# A minibinder on the helix and strands of a ribonuclease P protein

The binder covered a surface of the ribonuclease P protein component from Planctomycetales made up of a short helix, neighbouring strands, and a rim of lysines and arginines. All structures and binding changes described here were predicted computationally, not observed.

Target sequence: MSQYGFPKSVRLLKPAEFSYVFEQRCSKVDSLIVVYAAYGTSSRPRLGMAVSRKFGNAVIRNRWKRSLREAFRRVQNELPRNLDLVVLPRRGASPDTIRLQSSLKKLAACNASKLSQKQPPLENPS

Starting minibinder, 64 residues in three helices: QEEEEEVIAAIHFLIYVIELLDEGEEGLDKEELEFAVKKLSKYVHRFSEEEREDYLRLVRKALQ

Binder helix 1 lay across the target's Pro15, Phe18, Phe22 and Ala50. Helix 2 flanked the short target helix, and helix 3 reached the target's Arg53. Each variant was made from the baseline, the best design up to that point. Mutations always refer to the binder.

## The contact faces of helices 1 and 2

The first variant combined F13V and E19R in helix 1. Binder Phe13 had rested on the target's Pro15, Phe18, Ser19 and Phe22. Binder Glu19 had lain against target Ala50, hydrogen-bonded to the Val51 backbone and formed a salt bridge with Lys65. Against the baseline, the variant lost on predicted affinity, and no reliable bound structure emerged. Valine offers less surface than phenylalanine, and arginine would face a like charge in Lys65, so either could have been responsible.

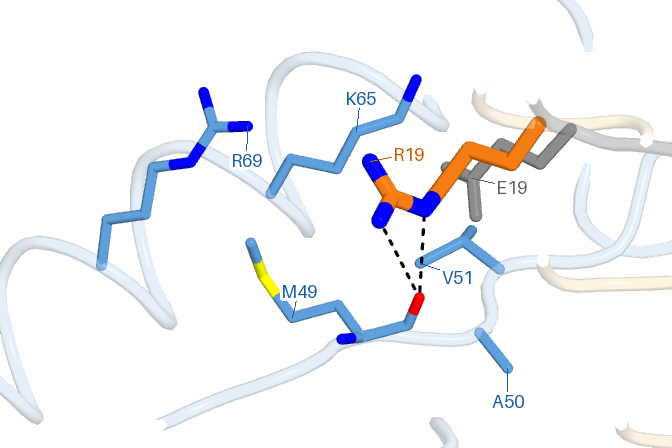
E19R near target Ala50, Val51, Lys65 and Arg69, with the old side chain gray, the new one orange and target residues blue. Throughout, dashed lines are the polar contacts of just the one model drawn; a bond that most other predictions lack is treated as absent in the text.

F35W and K39Q changed helix 2, where Phe35 had touched the target's Pro15, Ala16 and Ser19, and Lys39 had paired with target Glu23. Introduced into the binder, they compromised the computed affinity. Trp35 touched only Ser19, and Gln39 found no lasting partner. Lost packing and a lost charge pair were both plausible causes.

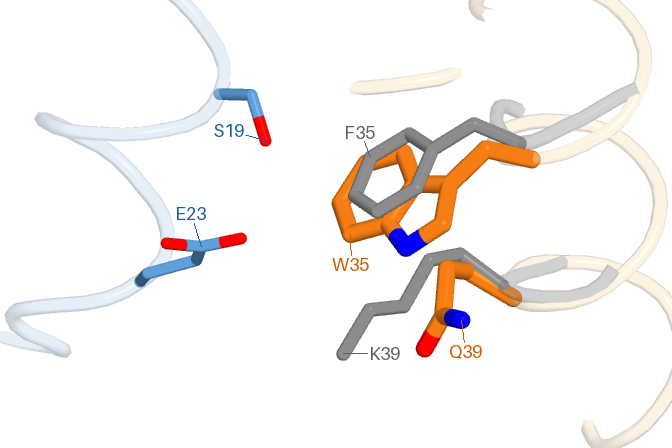
F35W and K39Q beside target Ser19 and Glu23, with the old binder superimposed on the new pose.

E6K and K39E reversed two charges. Binder Glu6 had formed a salt bridge with target Arg25, as Lys39 had with target Glu23. Carrying both, the binder was impaired in predicted binding and could not be placed with confidence. Each mutation would turn an attraction into a repulsion, a likely explanation.

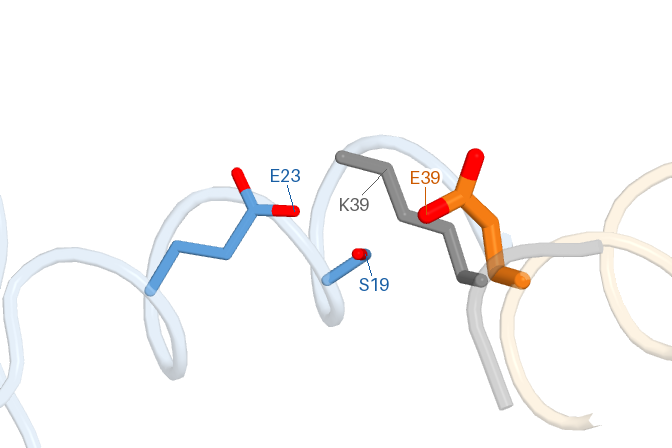
K39E beside target Ser19 and Glu23.

H12L came with E32L. Binder His12 had sat among the target's Phe22, Tyr36 and Leu88, hydrogen-bonding to Tyr36, while Glu32 in helix 2 had touched target Pro15. The computed result was weaker binding, with no trustworthy pose. Leucine lacks both the ring and the polar atoms of histidine, which may have mattered, though the effect of E32L could not be separated out.

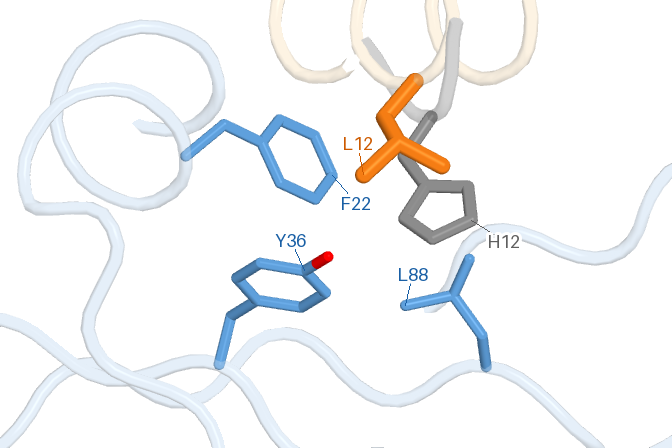
H12L among target Phe22, Tyr36 and Leu88.

## The middle of helix 1 and position 36

H12Y and E19D revisited the histidine beside target Phe22, Tyr36 and Leu88 and the glutamate beside Ala50, Val51 and Lys65. The predicted effect was highly beneficial, and this variant became the baseline. Tyr12 packed against the target's Phe22, Ala50 and Leu88, giving up the Tyr36 hydrogen bond, while Asp19 kept only the Lys65 salt bridge.

Nearby, binder Tyr16 now hydrogen-bonded to the target's Leu12 backbone, and binder Val17 and Leu20 reached target Pro15 and Leu13, respectively. Binder Phe13 left target Phe22, and binder Asp22 lost its bridge to Arg53. A larger ring and a shorter acid may together have let the helix settle better, but neither was tested alone.

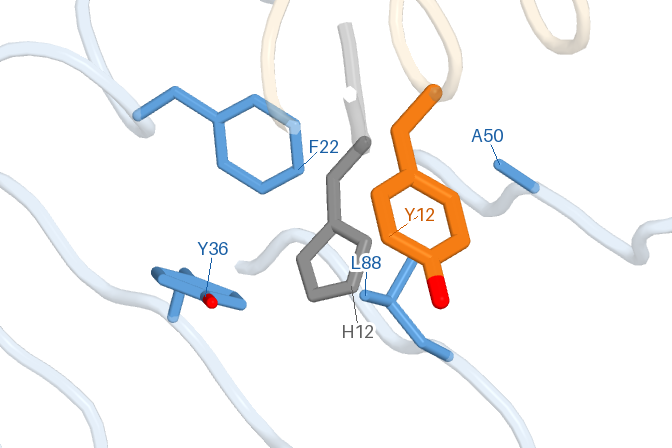
H12Y among target Phe22, Tyr36, Ala50 and Leu88.

Next came Y16W with D19Y. Besides its backbone hydrogen bond, binder Tyr16 had packed on target Pro15 and Phe18, and Asp19 had paired with Lys65. Against the baseline, the variant lost heavily on modelled affinity. Trp16 spread over the target's Leu13, Lys14, Pro15, Phe18 and Ala50, and Tyr19 touched Met49, Ala50, Val51 and Lys65. However, the salt bridge was gone, and binder Tyr12 and Ile15 both lost contact with Ala50. The added bulk may have displaced existing packing.

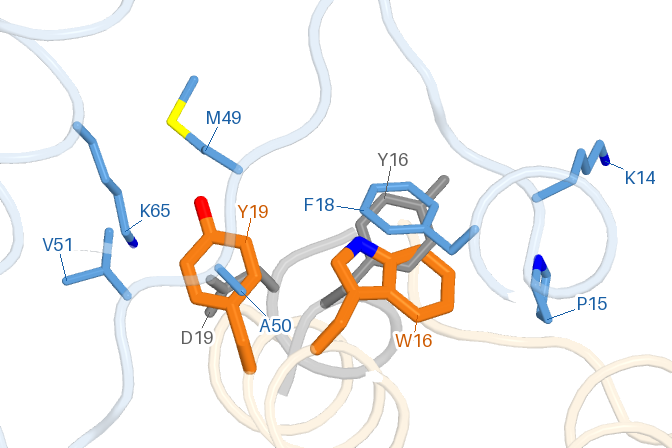
Y16W and D19Y near target Pro15, Phe18, Ala50, Val51 and Lys65.

F13Y was paired with A36K. Binder Phe13 had rested on target Pro15 and Ser19, whereas Ala36 in helix 2 had no persistent target contact. These mutations severely compromised the predicted affinity and left no dependable complex. The added hydroxyl might have been poorly accommodated, or the long, charged lysine might have crowded the space around position 36.

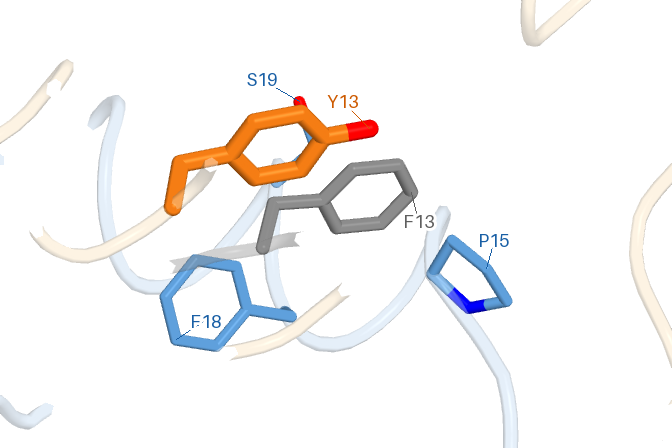
F13Y beside target Pro15, Phe18 and Ser19.

I15L and A36R replaced the isoleucine lying on target Ala50 and Ser52 and the same non-contacting alanine. Carrying them, the binder was greatly impaired in computed binding, and its placement was again uncertain. Leucine branches differently from isoleucine and may have fitted less well, but a long side chain at position 36 was shared with the previous variant.

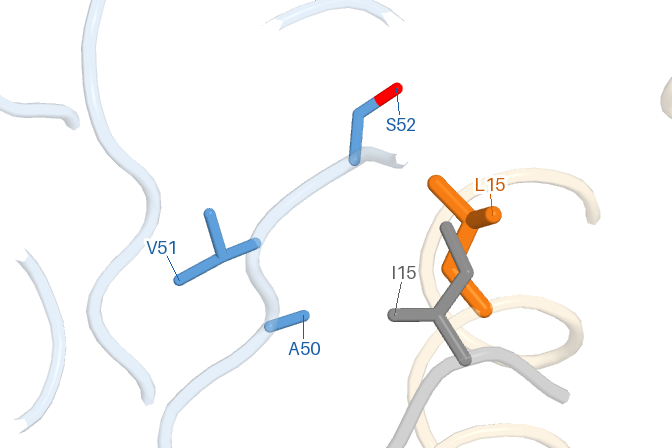
I15L beside target Ala50, Val51 and Ser52.

## The binder loop and the flanks of target Pro15

F13M and E25F altered the phenylalanine on target Pro15 and Ser19, and a loop glutamate that had bridged to target Arg11 and touched Leu13. Weaker binding was computed for the pair. Met13 touched the target's Pro15 and Phe18, Phe25 touched Lys8 and Leu13, and binder Tyr16 slipped off Pro15. Losing the Arg11 salt bridge or the rigid ring at position 13 could each have accounted for this.

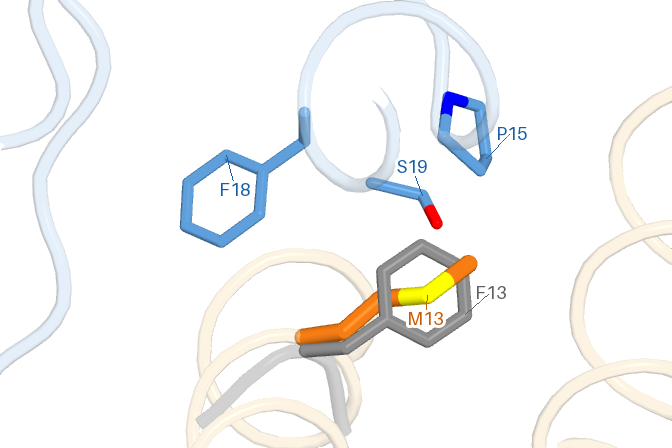
F13M beside target Pro15, Phe18 and Ser19.

E26D, made alone, shortened a loop glutamate that had formed a salt bridge with target Lys8. The predicted verdict was detrimental. Asp26 held no steady contact, and binder Glu32 came off target Lys14, although binder Glu5 gained a bridge to Arg25. Aspartate has the same charge but is one methylene shorter, so reach was probably the problem.

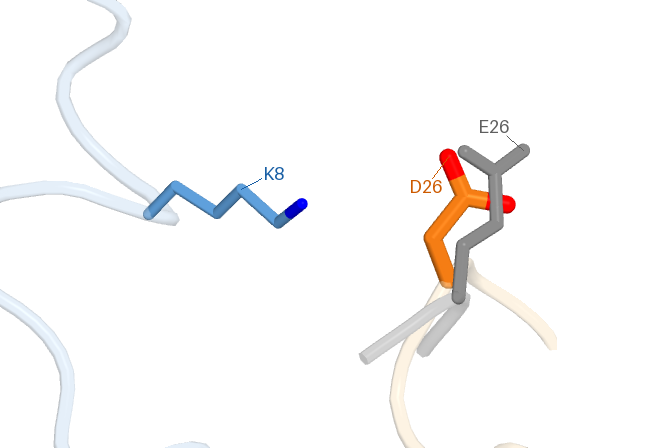
E26D near target Lys8.

F35M and A36F changed adjacent helix 2 residues, of which Phe35 had covered target Pro15 and Ala16 and Ala36 had made no stable contact. Against the baseline, the variant lost badly on predicted affinity and gave no credible pose. Methionine may have been a poor substitute for the ring. Lysine, arginine and phenylalanine at position 36 had also now all accompanied large losses, suggesting limited room there, although each came with another mutation.

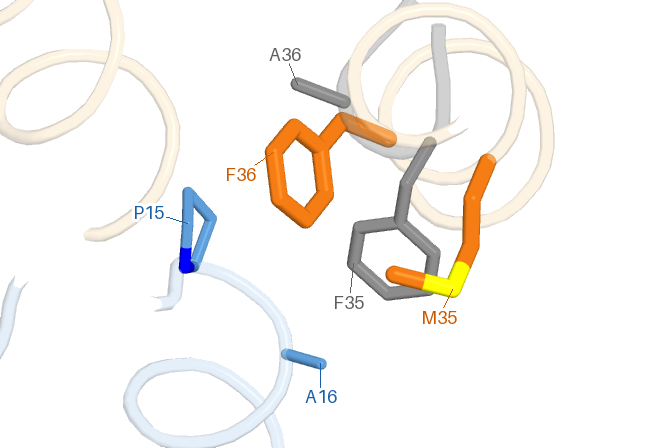
F35M and A36F beside target Pro15 and Ala16.

E6W and E32Y put aromatic rings in place of two acids. Binder Glu6 had only grazed target Arg25, and Glu32 had lain against Lys14 and Pro15. The modelled affinity was sharply compromised, and the binder's position was unresolved. Added bulk or reduced negative charge beside a basic surface might have contributed, but there were no new contacts to interpret.

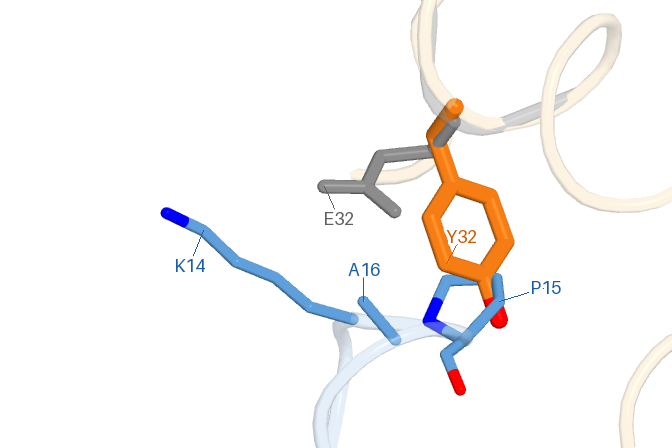
E32Y near target Lys14, Pro15 and Ala16, with the variant superimposed on the earlier design's pose.

## The target's Leu13–Phe18 patch and the interface edges

Y16W was then made alone, replacing the tyrosine that had hydrogen-bonded to the target's Leu12 backbone and packed on Pro15 and Phe18. Carrying it, the binder was improved in predicted binding and became the baseline. Trp16 gave up the hydrogen bond but covered the target's Leu13, Lys14, Pro15 and Phe18, so the broader ring probably buried more surface. Because this variant differed from the earlier Y16W and D19Y pair only at position 19, that large loss could be traced to D19Y, at least alongside Trp16.

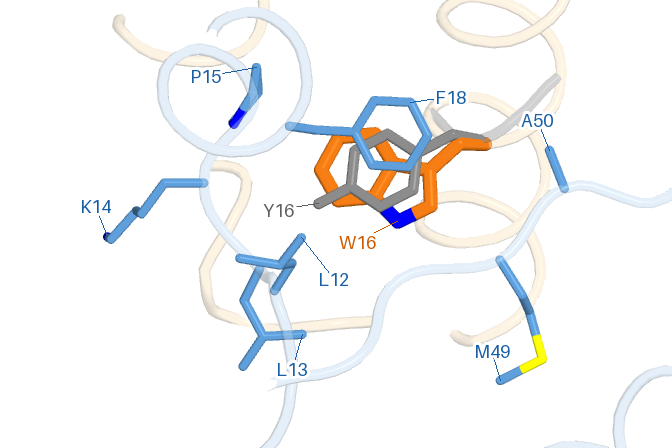
Y16W against target Leu13, Lys14, Pro15 and Phe18.

A9H and G27L followed. Ala9 in helix 1 had touched target Phe22, and Gly27 in the loop had brushed Leu13 and Lys14. Tighter binding was computed, and both mutations were carried into the baseline. His9 packed on the target's Phe22 and Tyr36 and hydrogen-bonded to Tyr36, restoring an interaction that His12 had once supplied. Leu27 only skimmed target Lys8 and Leu13, and binder Glu23 lost a bridge to Arg69. His9 offered the more visible explanation, but an effect of Leu27 on the loop's shape could not be excluded.

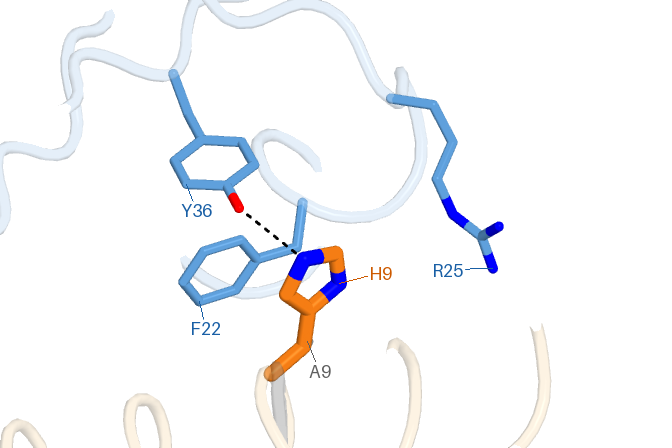
A9H beside target Phe22, Arg25 and Tyr36.

W16Y and E32K removed the tryptophan spanning target Leu13, Lys14, Pro15 and Phe18, and the glutamate that had bridged to Lys14 and touched Pro15. The predicted effect was inconsequential, so the baseline stayed. Tyr16 regained its hydrogen bond to the target's Leu12 backbone and packed on Leu12, Pro15 and Phe18. Lys32 lay against target Lys14 and Pro15 despite its charge. Given tryptophan's earlier advantage, the contacts did not readily explain the tie; the mutations may have offset each other.

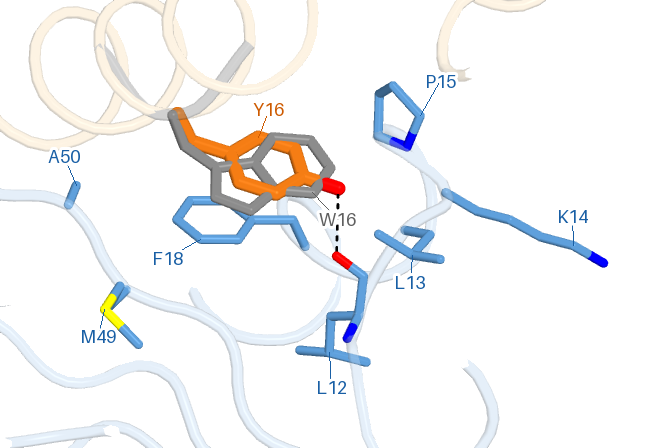
W16Y near target Leu12, Leu13, Pro15 and Phe18.

E32D and E50D shortened the glutamate beside target Lys14 and Pro15 and the helix 3 glutamate paired with target Arg53. Against the baseline, the variant tied on computed affinity and was not kept. Asp32 preserved its contacts, while Asp50 scarcely reached Arg53. Binder Asp29 gained a bridge to target Lys14 and Glu5 lost one to Arg25, so gains and losses around the rim may have balanced.

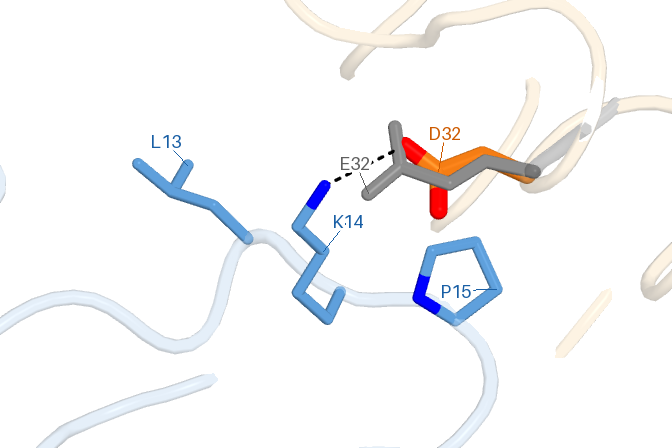
E32D near target Leu13, Lys14 and Pro15.

## The whole interface

The best design carried A9H, H12Y, Y16W, E19D and G27L. It was predicted to bind far better than the starting design, with a confidently modelled interface.

Final sequence: QEEEEEVIHAIYFLIWVIDLLDEGEELLDKEELEFAVKKLSKYVHRFSEEEREDYLRLVRKALQ

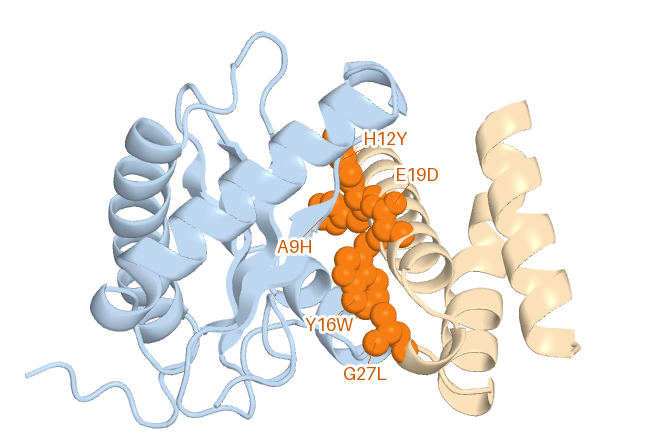
The final complex, with the target pale blue, the binder pale orange and side chains that differ from the start as orange spheres.

The predictions favored a row of rings along binder helix 1: His9 hydrogen-bonding to target Tyr36, Tyr12 against Phe22, Ala50 and Leu88, Phe13 on Pro15, Phe18 and Ser19, and Trp16 over Leu13, Lys14, Pro15 and Phe18. Tyrosine remained a workable alternative at position 16. Binder Ile15 on target Ala50 and Ser52, and Phe35 on Pro15 and Ala16, completed the nonpolar core.

Around that core, they favored complementary charges of suitable length: a short acid at position 19 for target Arg61 and Lys65, glutamate at 26 for reach toward Lys8, acids on helix 1 and helix 3 facing Arg25 and Arg53, respectively, and Lys39 opposite target Glu23. Position 32 appeared to tolerate either charge.

The predictions argued most directly against tyrosine at position 19 and aspartate at 26. With less certainty, since these changes came in pairs, they also disfavored enlarging Ala36, replacing Phe13, Ile15 or Phe35, placing leucine or tyrosine at 32, and reversing the charges at 6, 19 or 39.